# Side-chain changes in a nanobody against a DUF1653 domain-containing protein

The site on this DUF1653 domain-containing protein posed a mixed chemical problem. Its strands and neighbouring loops placed leucine, valine and tyrosine beside histidines and glutamates, so a binder had to cover nonpolar surface while leaving polar groups with either water or a partner.

Target sequence: MLHPVNQPVDLEAVFPARAPYPRPTGFRWQGRRYRVEEVHLVHERREGATRLLLYSVTADGALIQLLYDSSRARWYLDGVYVEEG

Starting nanobody (VHH): QVQLVESGGGLVQAGGSLRLSCAASGSTSSIIIEGWYRQAPGKQRELVAAIDTDGDTGYGDFVKGRFTISRGNAKNTVYLQMNSLSVEDTAVYYCAAKVLDSTGRFKTYWGQGTQVTVSS

Backbone model:
């Protein structure tokens, strides 16, 4: 299940000239840097006029979801996938 | 353990369509993300399409609206509808399932692959 975090993060990304989505490569959270190893899924969600991009990624062995608010150019750690106990 | 079996590959003329299927068996309730990857000779494996447990979908940039991933409700089967195929889509297509085990460790299970060949 996805445990919500919903915290802004400093994030490194490439914005390719010929692709529709930025590609996250790393971010900082709680004083630690995480490297994005693989992007498994990118999907859009709209909230009013705002276009949000949600990225399911592996970062340093954890499966997490990153959120990009394209209207504000801000990245968030949206949540962390954990096994339901 | 999750096992994945792909089907639906084959030879098709450019502009044509194919539908791939991926049947999952085993511990399928632990699957978080399912998807399709492809690998052409001499190239790296690349994401084609993925779908999560909430039904949200994503696609590789090269797809450009031509492919659609979907899930069959009762059968643990994921489909890839491929339309407007071109020679550049020729590759082995692999189904993948992304799981978290009971210890929280991330694993990917792969199918054996199905060949898609697009002739001009």
């Amino acid at each position: 299940m996805l445990h919500p975090v919903n915290q802004p993060v400093d994030l490194e990304a490439v914005f390719p000239a010929r692709a529709p989505y930025p590609r996250p490569t790393g971010f900082r959270w709680q004083g630690r840097r995480y490297r994005v190893e693989e992007v498994h899924l990118v999907h859009e969600r709209r909230e009013g006029a705002t276009r949000l991009l949600l990225y399911s990624v592996t970062a340093d062995g954890a499966l997490i979801q990153l959120l990009y608010d394209s209207s504000r150019a801000r990245w968030y750690l949206d949540g962390v996938y954990v096994e339901e106990g | 353990q999750v096992q994945l079996v792909e089907s639906g590959g084959g030879l098709v003329q450019a502009g044509g369509s194919l539908r791939l299927s991926c049947a999952a068996s085993g511990s399928t309730s632990s699957i978080i993300i399912e998807g399709w990857y492809r690998q052409a000779p001499g190239k790296q494996r690349e994401l084609v399409a993925a779908i999560d447990t909430d039904g949200d979908t994503g696609y590789g940039d090269f797809v450009k609206g031509r492919f659609t991933i979907s899930r069959g409700n009762a059968k643990n089967t994921v489909y890839l509808q491929m339309n407007s195929l071109s020679v550049e889509d020729t590759a082995v297509y692999y189904c993948a399932a992304k799981v978290l085990d009971s210890t929280g460790r991330f694993k990917t299970y792969w199918g054996q692959g199905t060949q898609v060949t697009v002739s001009s």

All structures were computer models, and all effects on binding were predicted from them rather than measured. Numbering ran sequentially along each chain, without an antibody scheme.

At the start, binder I32 in CDR1 lay against target L63 and Y81. In CDR2, A50 and D52 touched target L41, and D56 hydrogen-bonded to target H43. In CDR3, K98 engaged target E38 and H40, L100 met target Y81 and V82, and F106 met target H40 and L63. From the framework, Y37 hydrogen-bonded to target E38 and D61 touched target P20.

## 1. L100Y

Predicted binding was impaired in the L100Y mutant. The leucine had rested against target Y81 and V82, whereas the tyrosine mutant could not be placed reliably on the target. The ring may have been too bulky. The starting design remained the running best.

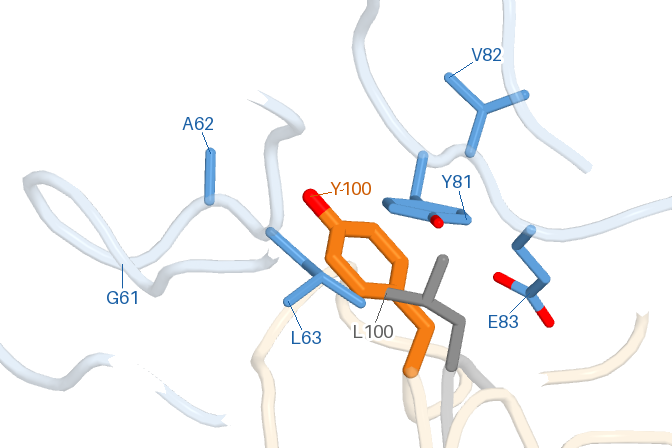
L100Y is shown with the old side chain in gray, the new one in orange, and target residues including L63, Y81 and V82 in blue. Here and below, any dashes link polar atoms that lie close in one sampled model; only those that persist from model to model count as bonds in the text.

## 2. D52N

D52N was predicted to be strongly affinity-enhancing and became the running best. Asparagine touched target L41 just as aspartate had, while binder Y37 lost its hydrogen bond to target E38. Aspartate and asparagine are nearly the same shape, so the likely benefit was the lower cost of burying a neutral amide beside a leucine.

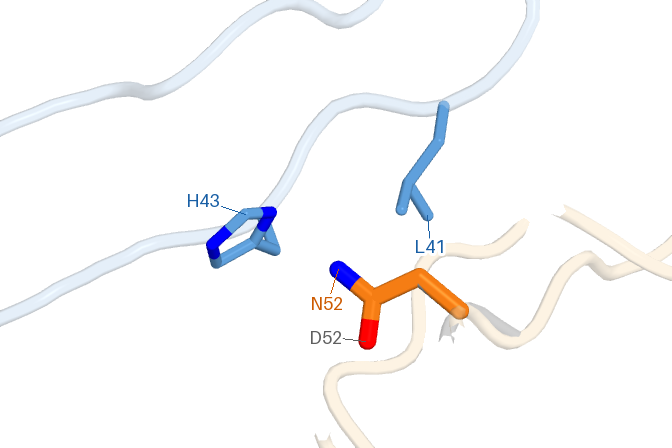
D52N is shown beside target L41 and H43.

## 3. I33Y

The computed consequence of I33Y for complex formation was a large loss. Isoleucine had only grazed target H40, L41 and S56, and tyrosine gave no dependable model of the complex. Those light contacts apparently did not mean there was room for a ring.

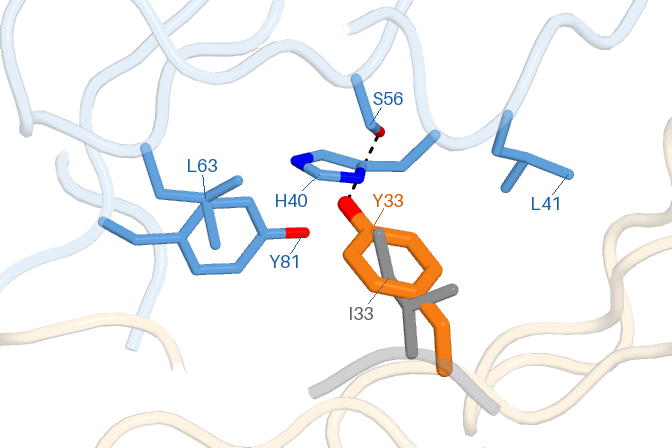
I33Y is shown with target H40, L41, S56, L63 and Y81.

## 4. I32F

The predicted verdict on I32F was greatly worsened binding. Isoleucine had spanned target L63 and Y81, but phenylalanine kept only L63, and binder L100 also lost touch with Y81. The ring probably disturbed the way both loops fitted around that tyrosine.

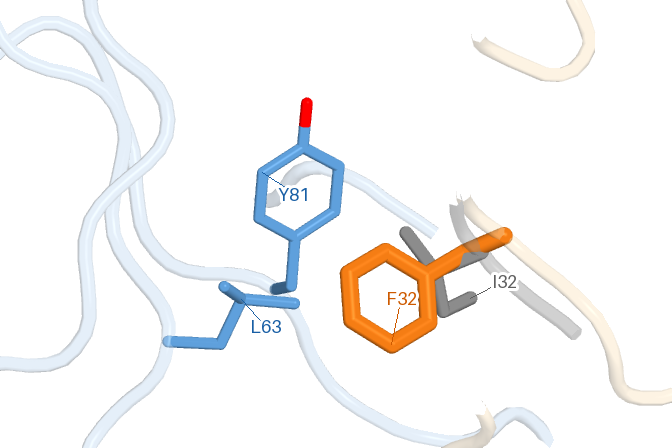
I32F is shown beside target L63 and Y81.

## 5. L100W

Of the running best and the L100W mutant, the better predicted binder was the running best, by a wide margin. Tryptophan reached target L63 and E83 but gave up leucine's contacts with Y81 and V82. Together with L100Y, this suggested that large aromatics fitted this position poorly.

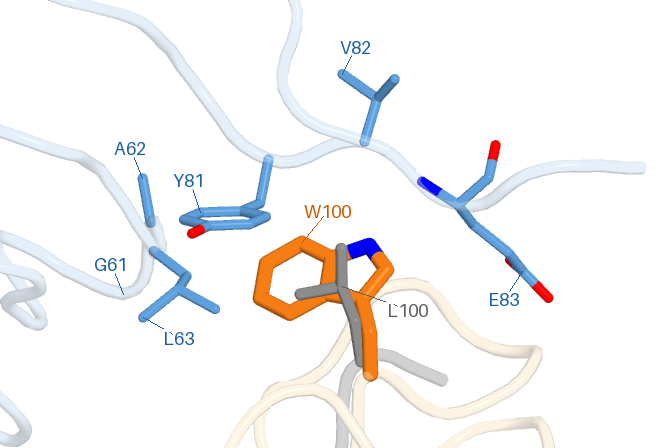
L100W is shown among target residues including L63, Y81, V82 and E83.

## 6. D101K

Modelled binding deteriorated after D101K. Both side chains only brushed target E83, so the reversed charge produced no salt bridge. Elsewhere, binder F106 exchanged its contact with target L63 for one with T58, which may have reflected an unfavorable shift of CDR3.

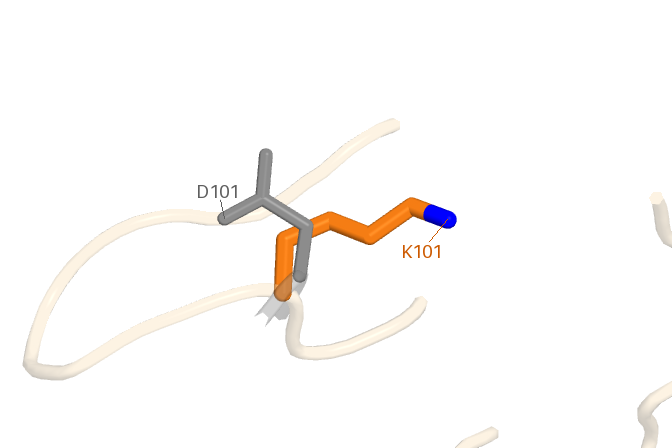
D101K is shown with no target residue near enough to draw.

## 7. N52H

In predicted binding, the N52H mutant was severely impaired. Asparagine had sat against target L41, while histidine left the binding arrangement uncertain. Taken with the aspartate comparison, this suggested that the position needed a side chain both neutral and compact.

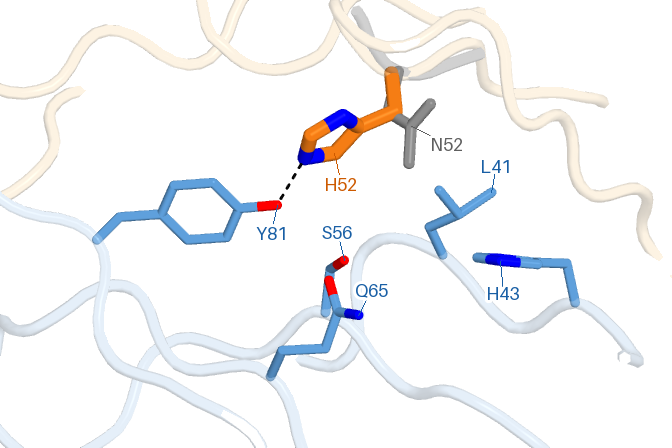
N52H is shown with target L41, H43, S56, Q65 and Y81.

## 8. G58Y

G58Y was computed to be affinity-lowering. Glycine had scarcely reached target L41 and V42, whereas tyrosine lay against both and against target Y21. Binder Y37 regained its hydrogen bond to target E38, but binder D61 left target P20. The added contacts may have come at the price of a poorer overall seating.

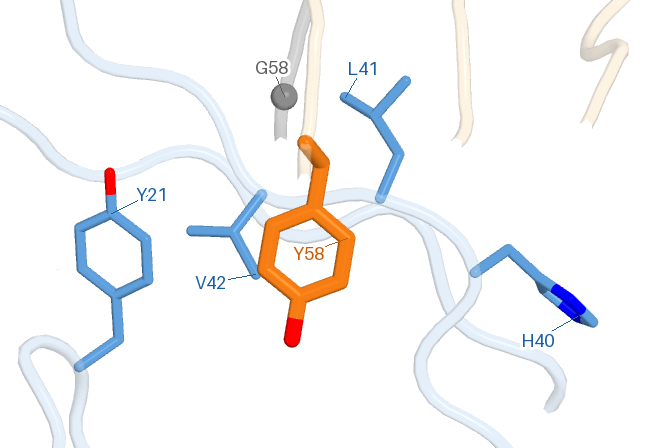
G58Y is shown with target Y21, H40, L41 and V42.

## 9. F106Y

For complex formation, F106Y meant a predicted loss. The ring kept its contacts with target H40 and L63, added target T58 and gained a hydrogen bond to H40. The bond from binder Y37 to target E38 also returned. These contacts did not explain the loss, although partly burying a hydroxyl can cost more than its hydrogen bond repays.

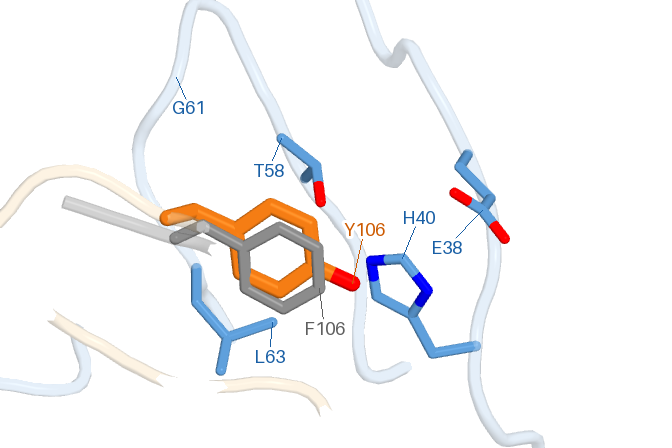
F106Y is shown with target E38, H40, T58, G61 and L63.

## 10. I33L

The modelled verdict on I33L was far weaker binding. Leucine pressed more closely on target H40 and L41 than isoleucine had. However, binder K98 lost its salt bridge to target E38 and its hydrogen bond to H40, and binder F106 came away from H40. Moving a single methyl branch seemed enough to unsettle the neighbouring interactions.

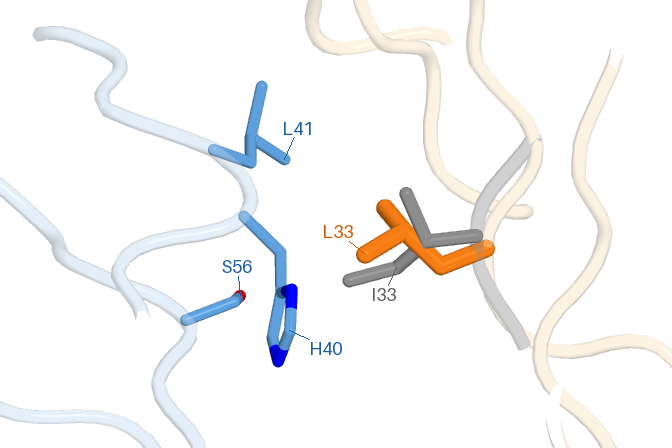
I33L is shown beside target H40, L41 and S56.

## 11. D56L

Between the running best and the D56L mutant, the prediction heavily favored the running best. Leucine still touched target H43 but could not keep aspartate's hydrogen bond, and binder N52 lost target L41. A backbone hydrogen bond formed from binder T57 to H43, and binder I33 and F106 gained contacts with target H40 and T58, respectively. These apparently could not replace what was lost.

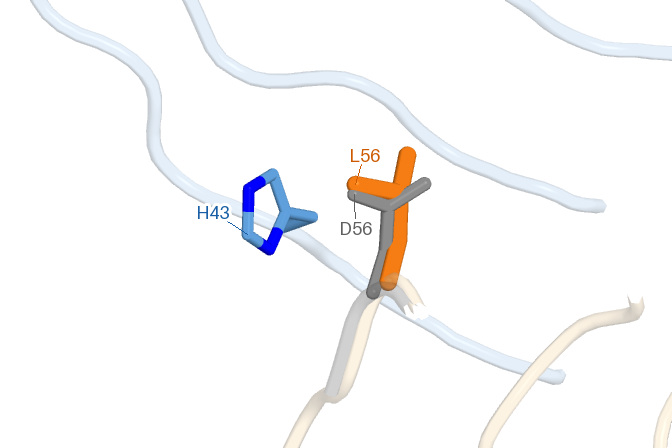
D56L is shown beside target H43.

## 12. D101S

After D101S, predicted binding deteriorated. Serine, like aspartate, made only glancing contact with target E83. Hydrogen bonds appeared from binder Y37 to target E38 and from the binder S102 backbone to E83, so the contacts left the outcome unexplained. Since lysine had also fared worse, aspartate may have helped to shape CDR3.

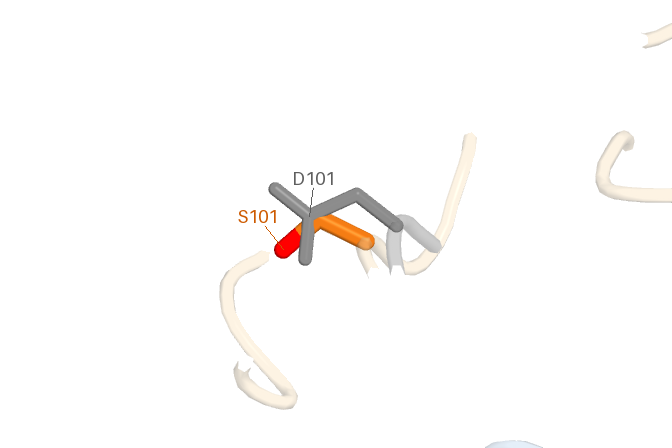
D101S is shown without target residues, none being close enough to draw.

## 13. K98N

The K98N mutant had impaired binding in the prediction. Asparagine still touched and hydrogen-bonded to target H40, but the salt bridge to target E38 was gone. Binder I33 gained contacts with target L41 and L63, and binder Y37 bonded to H40. Lysine's reach and charge were probably worth more than these additions.

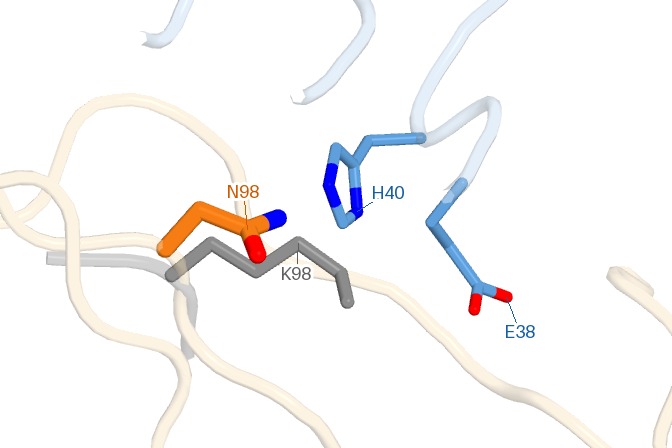
K98N is shown beside target E38 and H40.

## 14. G58L

G58L was predicted to be strongly affinity-lowering. Glycine had skimmed target L41 and V42, and with leucine no reliable complex emerged. Both replacements suggested a need for glycine's small size or backbone freedom, though size alone could not explain why leucine fared worse than tyrosine.

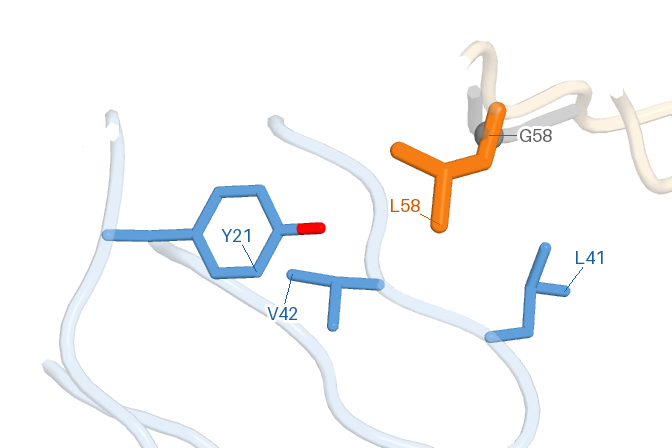
G58L is shown with target Y21, L41 and V42.

## 15. T57F

T57F brought a computed gain in complex formation and joined D52N in the running best. Phenylalanine, like threonine, stayed at the fringe of target L41, V42 and H43, while binder F106 gained a contact with target T58. The local contacts did not account for the gain, which may have been indirect.

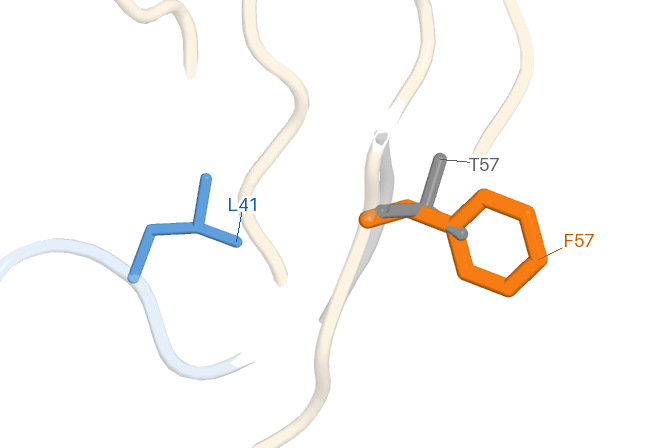
T57F is shown beside target L41.

## 16. F106H

For F106H, the verdict was a steep fall in predicted binding. Phenylalanine had covered target H40, T58 and L63. Histidine kept T58 and hydrogen-bonded to it and to the target G61 backbone, but left H40 and L63. As with tyrosine, a more polar ring seemed a poor trade despite new hydrogen bonds.

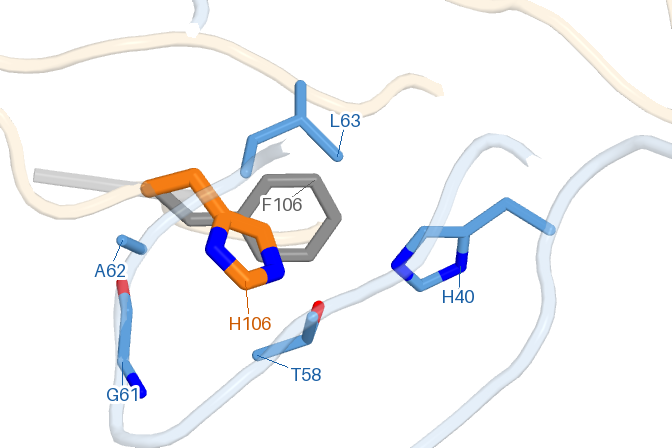
F106H is shown with target H40, T58, G61, A62 and L63.

## 17. L100V

Of the running best and the L100V mutant, the better predicted binder was the mutant, and the change was carried forward. Valine retained target Y81 and V82 and added L63. Binder I32 reached target E84, and binder F106 formed a backbone-to-backbone hydrogen bond with target G61. The shorter side chain plausibly let CDR3 settle closer than leucine or the aromatics had allowed.

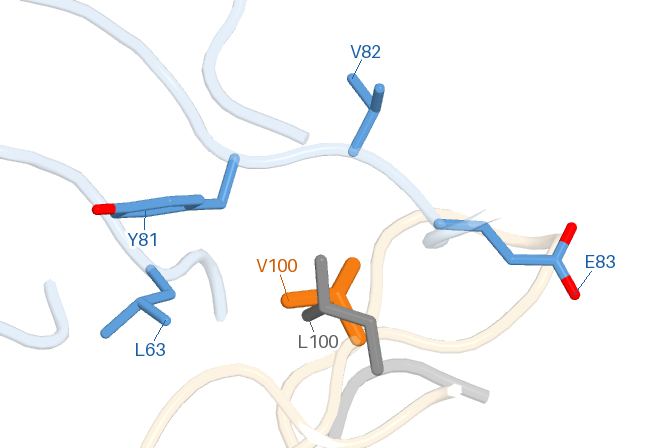
L100V is shown with target L63, Y81, V82 and E83.

## 18. A50K

Expected binding deteriorated sharply after A50K. Alanine's methyl group had rested on target L41, and the lysine mutant could not be positioned with confidence. A long, charged side chain was probably hard to accommodate against that nonpolar residue.

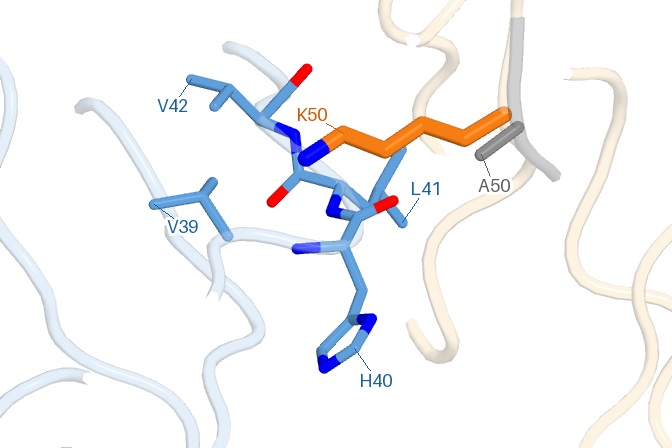
The A50K mutant is laid onto the earlier design's pose, with target V39, H40, L41 and V42.

## 19. F106L

Predicted binding was essentially unchanged in the F106L mutant, and the running best kept phenylalanine. Leucine preserved the contacts with target H40 and L63 and the backbone bond to target G61, but not the contact with target T58. Binder K98 lost its salt bridge to target E38, while binder I33 and V100 gained target L63 and E83, respectively. Nonpolar character appeared to matter more here than aromaticity.

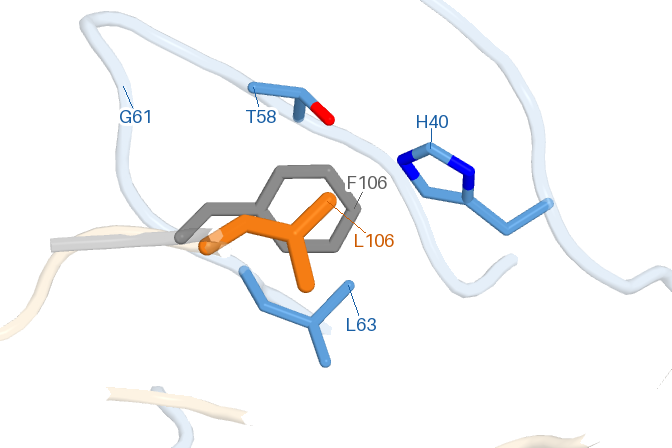
F106L is shown with target H40, T58, G61 and L63.

## The final design

The best design overall was D52N+T57F+L100V. It was predicted to bind far better than the start, and its interface was modelled with confidence.

Final sequence: QVQLVESGGGLVQAGGSLRLSCAASGSTSSIIIEGWYRQAPGKQRELVAAINTDGDFGYGDFVKGRFTISRGNAKNTVYLQMNSLSVEDTAVYYCAAKVVDSTGRFKTYWGQGTQVTVSS

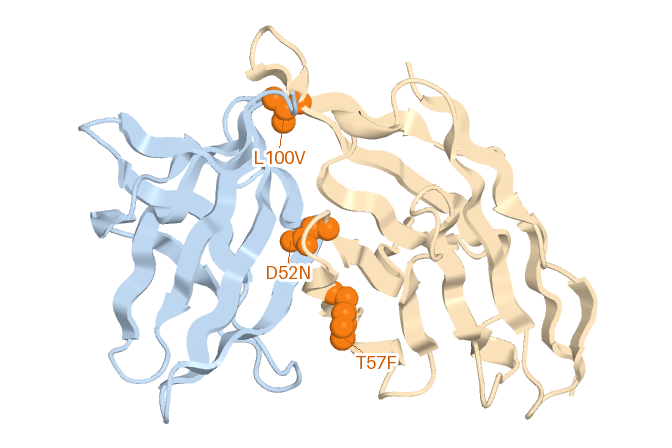
The whole final complex is shown with the target in pale blue, the binder in pale orange, and the side chains changed by D52N+T57F+L100V as orange spheres.

## What this target wanted from a binder

The predictions favored compact, uncharged side chains against the target's nonpolar residues. Binder I32 and V100 covered target L63 and Y81, with V100 also on V82, and aromatics at either position fared worse. Binder A50 and N52 met target L41, where lysine at 50 and aspartate or histidine at 52 were strongly disfavored. Binder position 106 needed a nonpolar group over target H40 and L63, with phenylalanine and leucine about equal, and tyrosine and histidine poorer.

The favored polar partners were binder D56 for target H43 and binder K98 for target E38 and H40. Binder D61 also touched target P20 but was never varied. Lightly contacting binder positions mattered too: the predictions preferred phenylalanine to threonine at 57, and I33, G58 and D101 to every replacement tried.

The changes to avoid were added bulk at closely fitted positions, charge beside target L41, and removal of the polar partners. Extra contacts or hydrogen bonds alone were no guarantee of better predicted binding.